# Reading a minibinder's interface, swap by swap

The starting design is a 63-residue minibinder that rests two helices against its target, an oomycete protein containing a RecQ mediated genome instability protein 1 N-terminal domain.

Starting binder: SIFENMMRFMRRVMRRPGSTREEMLHVLELGKGVLEQLEDPEERRELEEMRERMRREVRRRHQ

Target: MSSRSQPKKLTLTRVKDLSPALSNKEINVKVIVLESNAKDEANASNNATLLVGDDSGCVSLVLPKTAALHVRLGDILQLAGTQLVLKSNRVYLWGGKVERVGEFLLLFKESANVSNITWVKDPTNPDVLIPGRNPAKRPKPQAAK

Computed backbone of the complex, before any changes:
């Protein structure tokens, strides 16, 4: 009996490359779980927020709580068809098919959290979003024209 | 490196006051798996010391 279907070939996106340009596309990532509020008693939502990362950065991931309860810190997840959501000028990943593919052998970079980037319209091309500046650390204000 | 990531991960878990007993024990198991893959004796010794520190923290918080 021959091996059945060949493994699905998934094109993985690196966390650093997540941007609103991907917001209407299904995305596949491979990430390690750094934090989760799925088991937090204060979380009354039907959803859980996780922090996940790869060797290029980290990002917020929101899952239905039923899926998130099966996930533990340090799990390596492959998310197939996760969606990039832009909300309040920030991005996070929502849902997708979650498959645990390992534990803790994935390098990660926790200091580059892509969900902390704010996105604003490009003044020269308003159909494109570009990273905004951190307003808490703005240089001296310039007078408006 | 996997060693530096494991050390940071364990520190992150111990710094959070809300880390549960089950989470900390799970992270101890992950650290054991990393130890089996480390070749550098200094890194192995440092990770073993960190794992022992986490075991003490589990007993202190969750007894």
């Amino acid at each position: 009996m021959s091996s059945r279907s060949q493994p699905k070939k998934l094109t993985l996106t690196r966390v650093k490359d997540l941007s609103p340009a991907l917001s209407n596309k299904e995305i596949n990532v491979k990430v390690i779980v750094l934090e989760s509020n799925a088991k937090d008693e204060a979380n009354a939502s039907n959803n859980a927020t996780l922090l996940v990362g790869d060797d290029s950065g980290c990002v917020s991931l929101v899952l239905p709580k039923t899926a998130a309860l099966h996930v533990r810190l340090g799990d390596i997840l492959q998310l197939a068809g996760t969606q990039l959501v832009l909300k309040s000028n920030r991005v996070y990943l929502w849902g997708g098919k979650v498959e645990r593919v390992g534990e803790f052998l994935l390098l990660f970079k926790e200091s580059a959290n892509v969900s902390n980037i704010t996105w604003v319209k490009d003044p020269t091309n308003p159909d494109v979003l570009i990273p905004g500046r951190n307003p808490a650390k703005r240089p001296k204000p310039q007078a408006a024209k | 490196s996997i060693f530096e990531n494991m050390m940071r991960f364990m520190r992150r878990v111990m710094r959070r006051p809300g880390s549960t007993r089950e989470e900390m024990l799970h992270v101890l198991e992950l650290g054991k798996g990393v130890l089996e893959q480390l070749e550098d004796p200094e890194e192995r010794r440092e990770l073993e010391e960190m794992r022992e520190r986490m075991r003490r923290e589990v007993r202190r918080r969750h007894q």

On the binder's first helix, Ile2, Asn5 and Phe9 cover a largely hydrophobic surface that includes the target's Leu34, Leu73, Leu105, Leu107 and Phe108. Binder Arg8 forms a salt bridge with target Glu110, while binder Arg12 pairs with Glu35 and Glu110. From the second helix, Glu23 and His26 meet the target's Arg72–Leu73 loop, and Leu30 touches target Glu103 and Phe104.

All structures and binding outcomes here are computer predictions, not measurements.

## Glu23Tyr

What happens when Glu23Tyr puts an aromatic ring on the second helix? The variant underperforms the starting design in silico. Glu23 rests against target Leu73, a plausible partner for a ring, but the variant cannot be placed reliably, so no contacts explain the loss.

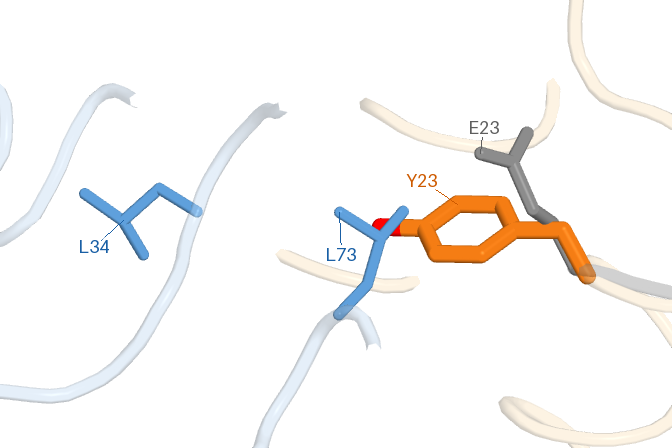
Glu23Tyr overlaid on the earlier pose, with the old side chain gray, the new one orange, and target Leu34 and Leu73 blue. Throughout, dashed lines are the polar contacts of just the one model drawn; some don't hold up in repeat predictions, and the text doesn't count them.

## Arg12Gly

How does the binder fare when Arg12Gly removes a side chain? The swap is predicted to be damaging. Glycine cannot reproduce arginine's salt bridges to target Glu35 and Glu110, and it tends to loosen helices. Either could matter, though the variant's placement is too uncertain to tell.

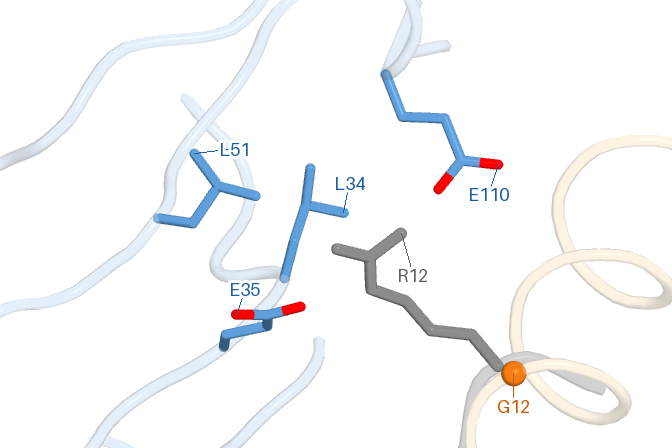
Arg12Gly overlaid on the earlier pose near target Leu34, Glu35 and Glu110.

## Phe9Met/Glu22Asp/Glu23Arg

What do Phe9Met/Glu22Asp/Glu23Arg do together? They are predicted to be neutral and are not kept. Met9 retains the ring's contacts with target Leu34, Leu73 and Gly74, trading Phe108 for Ile32. Position 22 has no consistent partner before or after. Arg23 lets go of target Leu73, which binder Val13, Arg16 and His26 now lean on, so gains may offset losses.

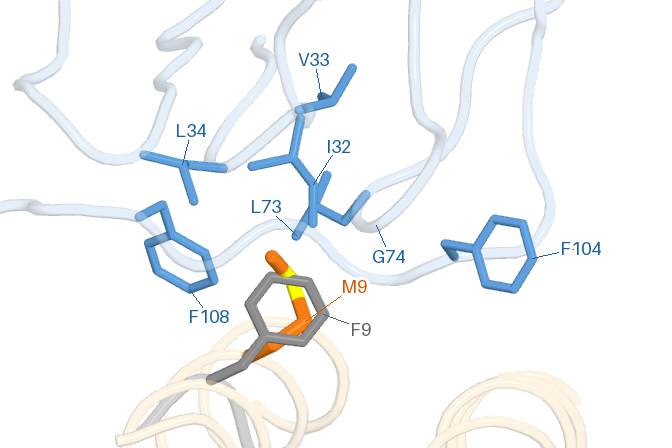
Phe9Met among target Ile32, Leu34, Leu73, Gly74 and Phe108.

## Gly31Ala

Does the added methyl group of Gly31Ala matter? The variant scores level with the start, which remains the running best. Alanine generally suits helices better than glycine, but neither residue engages the target steadily.

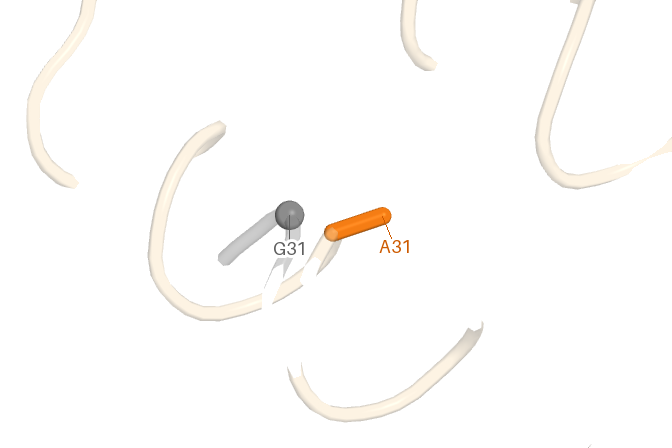
Gly31Ala, with no target residue near enough to draw.

## Arg12Lys

What if Arg12Lys exchanges one positive side chain for another? The swap is predicted to be tolerated, without a gain. Lysine preserves the salt bridges to target Glu35 and Glu110, as its similar reach and charge would suggest.

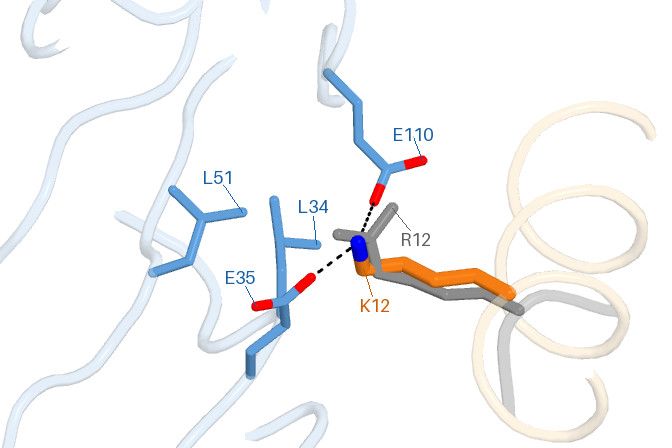
Arg12Lys beside target Leu34, Glu35 and Glu110.

## Arg12Met

And if Arg12Met removes the charge but keeps a long side chain? This is predicted to be neutral, so arginine stays. The salt bridges give way to nonpolar contact with target Leu34 and Glu110, suggesting that packing can substitute for charge pairing here.

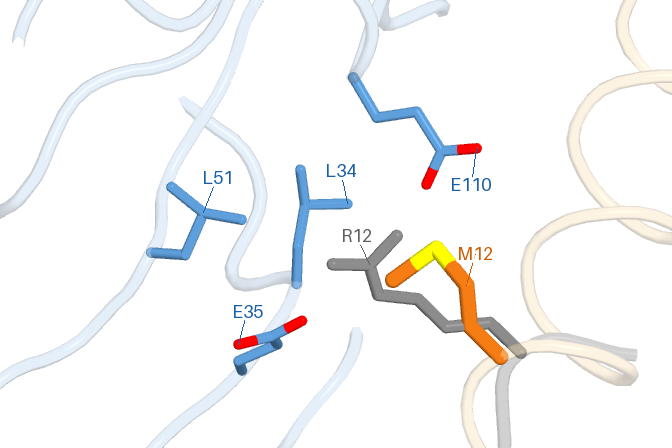
Arg12Met beside target Leu34, Glu35 and Glu110.

## His26Arg

How does His26Arg affect the second helix's fit? The variant scores alongside the start and is set aside. Arginine keeps histidine's hydrogen bond to the backbone of target Leu73 and adds salt bridges to Asp75 and Glu103. It also brings positive charge close to target Arg72, which may cancel the benefit.

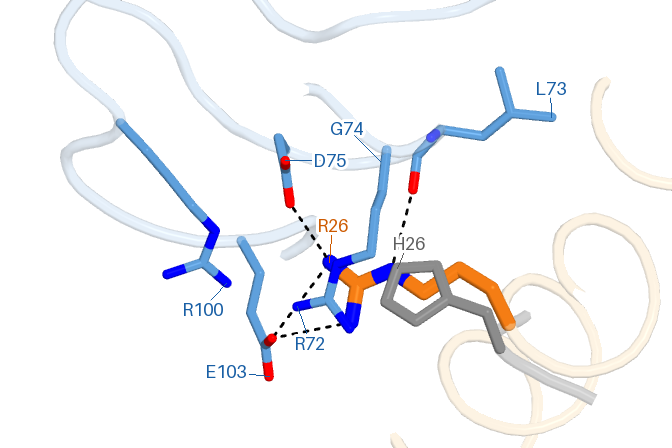
His26Arg among target Arg72, Leu73, Asp75 and Glu103.

## Ile2Glu/Arg8Gln/Leu30Phe

What comes of altering both helices with Ile2Glu/Arg8Gln/Leu30Phe? The variant far outperforms the start in silico and becomes the running best.

Phe30 keeps leucine's contacts with target Glu103 and Phe104 and extends to Leu105. Gln8 gives up the salt bridge to target Glu110, instead lying against Leu107 and Phe108 and hydrogen bonding to the latter's backbone. Glu2 still touches target Leu105 but leaves Leu107.

Elsewhere, binder Asn5 and Arg12 gain hydrogen bonds to the target backbone, while binder His26 loses its own. A closer fit along the target's hydrophobic loop may explain the gain, but this variant alone cannot credit any single swap.

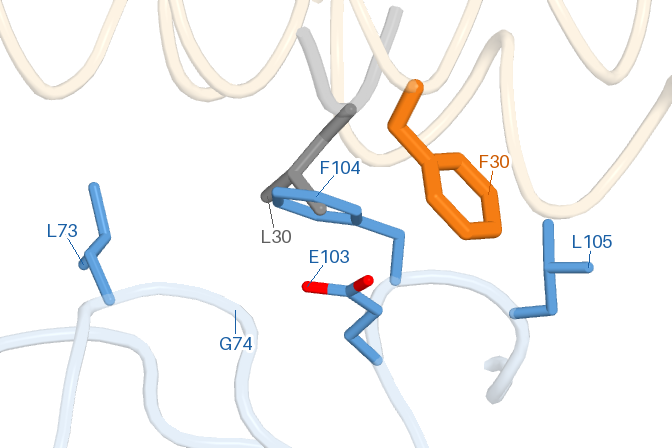
Leu30Phe beside target Glu103, Phe104 and Leu105.

## Glu2Phe

How does Glu2Phe fare near the start of the first helix? It scores below the new running best. Either side chain touches target Leu105, so the ring finds no new partner, and the contacts leave the drop unexplained.

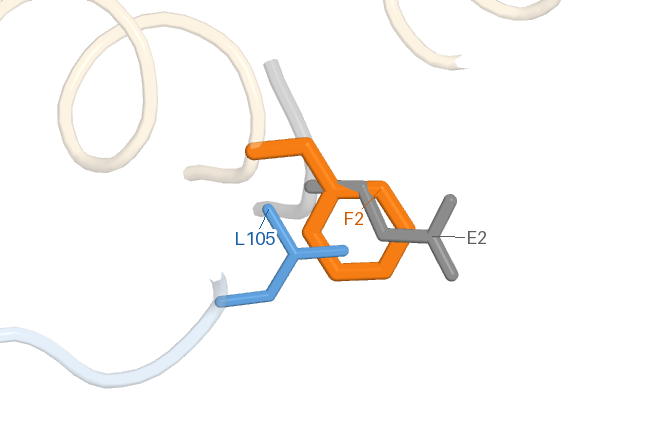
Glu2Phe next to target Leu105.

## Arg12Asn

What does a short amide do in Arg12Asn? The swap is predicted to be deleterious. In the running best, Arg12 lies against target Leu34, Glu35, Phe108 and Glu110, with salt bridges and a backbone hydrogen bond. Asparagine retains only Phe108, probably for lack of reach.

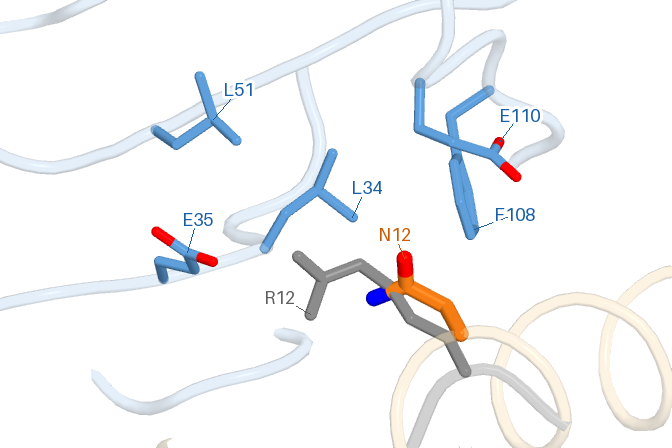
Arg12Asn near target Leu34, Glu35, Phe108 and Glu110.

## Arg12Met with Glu2, Gln8 and Phe30

How does Arg12Met fare on the current running best? It is predicted to be beneficial and is carried forward. Methionine gives up arginine's salt bridges and hydrogen bond but stays against target Leu34 and Phe108.

In the starting background, where the swap is neutral, methionine meets Leu34 and Glu110 instead. Its more hydrophobic surroundings may account for the difference, a reminder that a swap's value can depend on its neighbors.

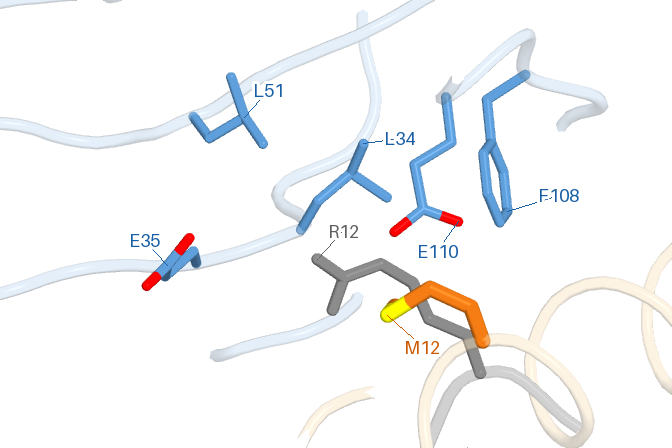
Arg12Met near target Leu34, Glu35, Phe108 and Glu110.

## Glu2Tyr/Phe9Asn/Phe30Asn

What follows when Glu2Tyr/Phe9Asn/Phe30Asn redistributes the aromatic rings? The variant scores far below the running best, and no dependable arrangement emerges. Beforehand, Glu2 touches target Leu105, Phe9 nestles among Ile32, Leu73, Gly74, Phe104 and Phe108, and Phe30 covers Glu103 through Leu105. Small amides probably suit those greasy surfaces poorly, though the swaps' effects cannot be separated.

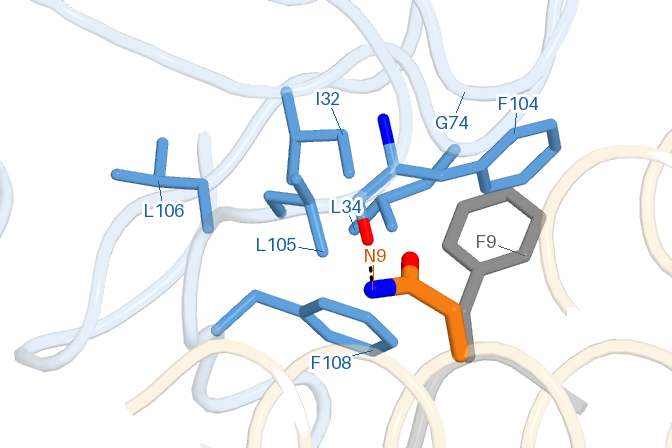
Phe9Asn near target Ile32, Gly74, Phe104 and Phe108.

## Phe30Leu

What if Phe30Leu alone restores the original residue? The swap is predicted to be severely damaging, leaving the binder's position uncertain. Leucine is also hydrophobic, so this background seems to depend on the ring's size and shape, perhaps to span target Glu103, Phe104 and Leu105.

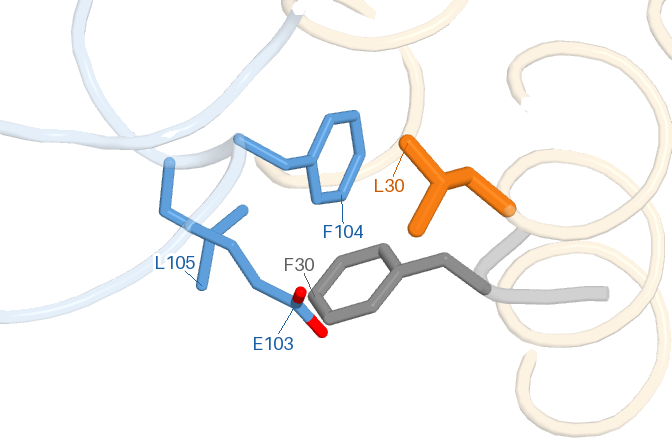
Phe30Leu beside target Glu103, Phe104 and Leu105.

## Asn5Gln

What does lengthening an amide by one carbon do in Asn5Gln? It is predicted to be advantageous and joins the running best. Gln5 stays against target Leu105 and Leu107 but loses asparagine's contact with Leu106 and its hydrogen bond to the Leu105 backbone. These changes offer no clear reason for the gain.

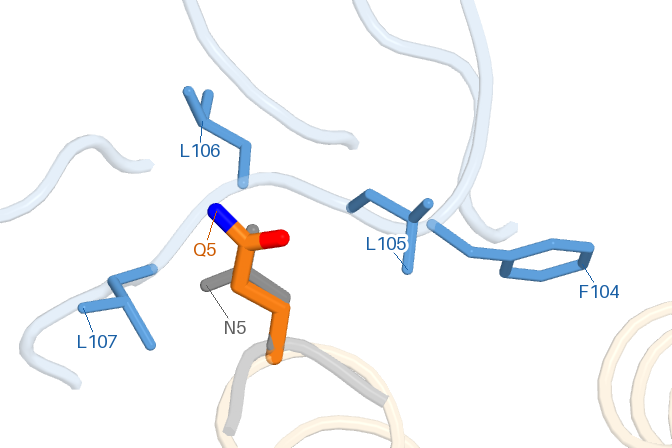
Asn5Gln along target Phe104, Leu105, Leu106 and Leu107.

## Gln8Trp

How does the interface respond to Gln8Trp? The variant underperforms the running best in silico by a wide margin. Tryptophan keeps contact with target Phe108 and adds Leu34 and Glu110, but loses glutamine's hydrogen bond to the Phe108 backbone.

Binder Met12 shifts from target Leu34 and Phe108 to Leu73, and binder Gln5 leaves Leu105 for Leu106 and Phe108. The bulky ring appears to displace its neighbors.

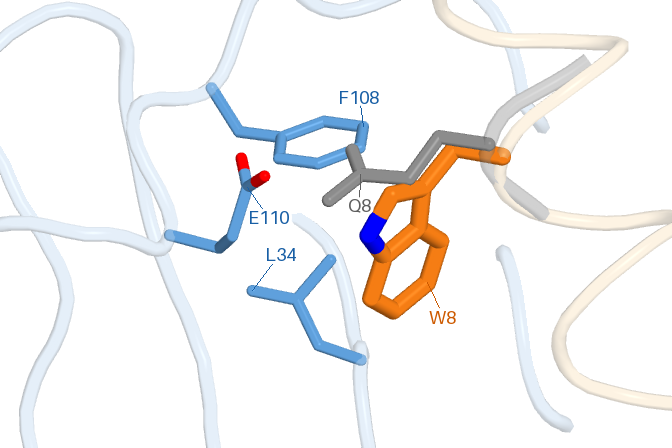
Gln8Trp near target Leu34, Phe108 and Glu110, with the old binder overlaid on the new pose.

## Glu2Asp/Phe9Asn/Phe30Ser

Where do the smaller side chains of Glu2Asp/Phe9Asn/Phe30Ser lead? They are predicted to be strongly deleterious, and the complex cannot be modelled reliably. The swaps shorten the acid beside target Leu105 and remove the rings that touch Phe104. Lost hydrophobic coverage is a likely cause, though no swap is isolated.

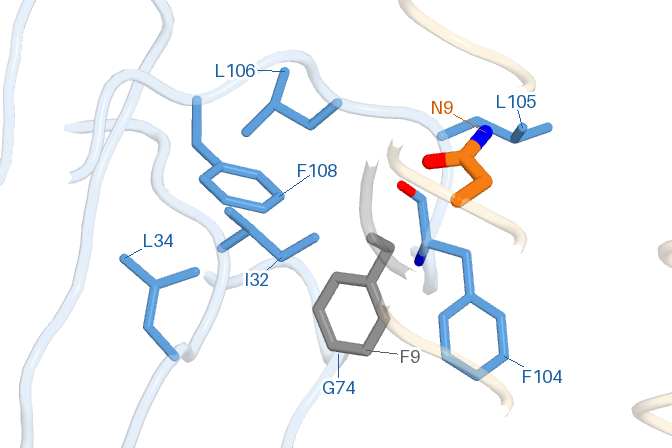
Phe9Asn near target Ile32, Gly74, Phe104 and Phe108.

## Phe9Val

What about Phe9Val, which keeps the position hydrophobic? It scores below the running best. Valine retains target Phe104 but loses Ile32, Leu73, Gly74 and Phe108, while binder Met12 moves from Leu34 to Leu73. Since the longer methionine is tolerated at position 9 in an earlier combination, reach may matter more than aromaticity.

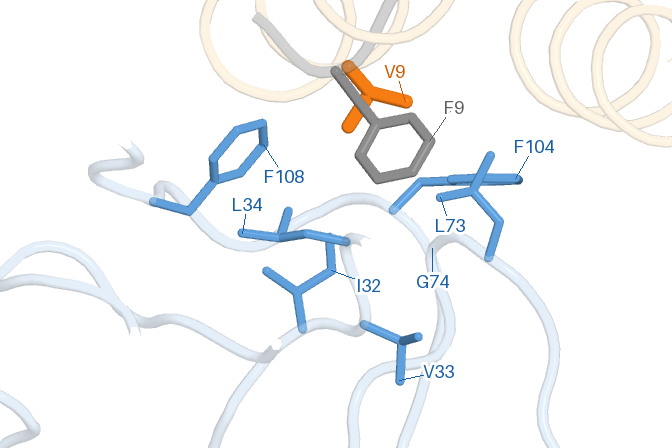
Phe9Val among target Ile32, Leu73, Gly74, Phe104 and Phe108.

## The final design and what the target favors

The overall best carries Ile2Glu/Asn5Gln/Arg8Gln/Arg12Met/Leu30Phe. It far outperforms the start in silico, and its interface is predicted with confidence.

Final binder: SEFEQMMQFMRMVMRRPGSTREEMLHVLEFGKGVLEQLEDPEERRELEEMRERMRREVRRRHQ

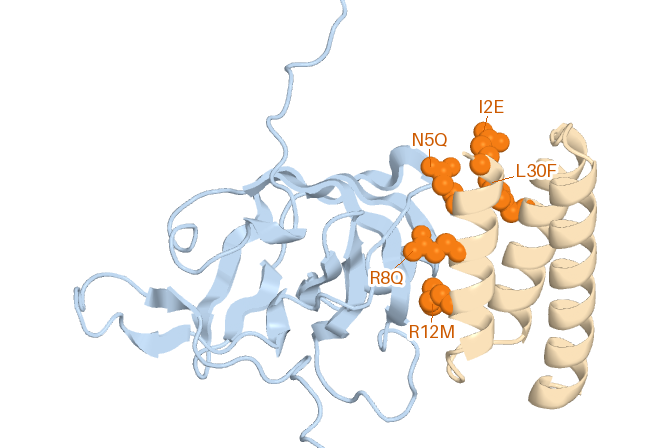
The final complex, with the target pale blue, the binder pale orange, and side chains that differ from the start as orange spheres.

The predictions favor large hydrophobic side chains at the heart of the interface: binder Phe9 among target Ile32, Leu73, Phe104 and Phe108, and binder Phe30 across Glu103 through Leu105. Position 12 does best with a long side chain, especially methionine where it can meet target Leu34 and Phe108.

Along the target's Leu105–Phe108 loop, they favor glutamines at binder positions 5 and 8, the latter bonding to the backbone, and glutamate over phenylalanine at position 2. Charge pairing remains nearby, where binder Arg15 meets target Glu110 and binder Arg16 meets Glu35 and Glu110.

They disfavor small or polar residues at positions 9 and 30, a return to leucine at 30, and glycine or asparagine at 12. Bulk appears to help only where it fits, since phenylalanine at 2, tryptophan at 8 and tyrosine at 23 all weaken predicted binding.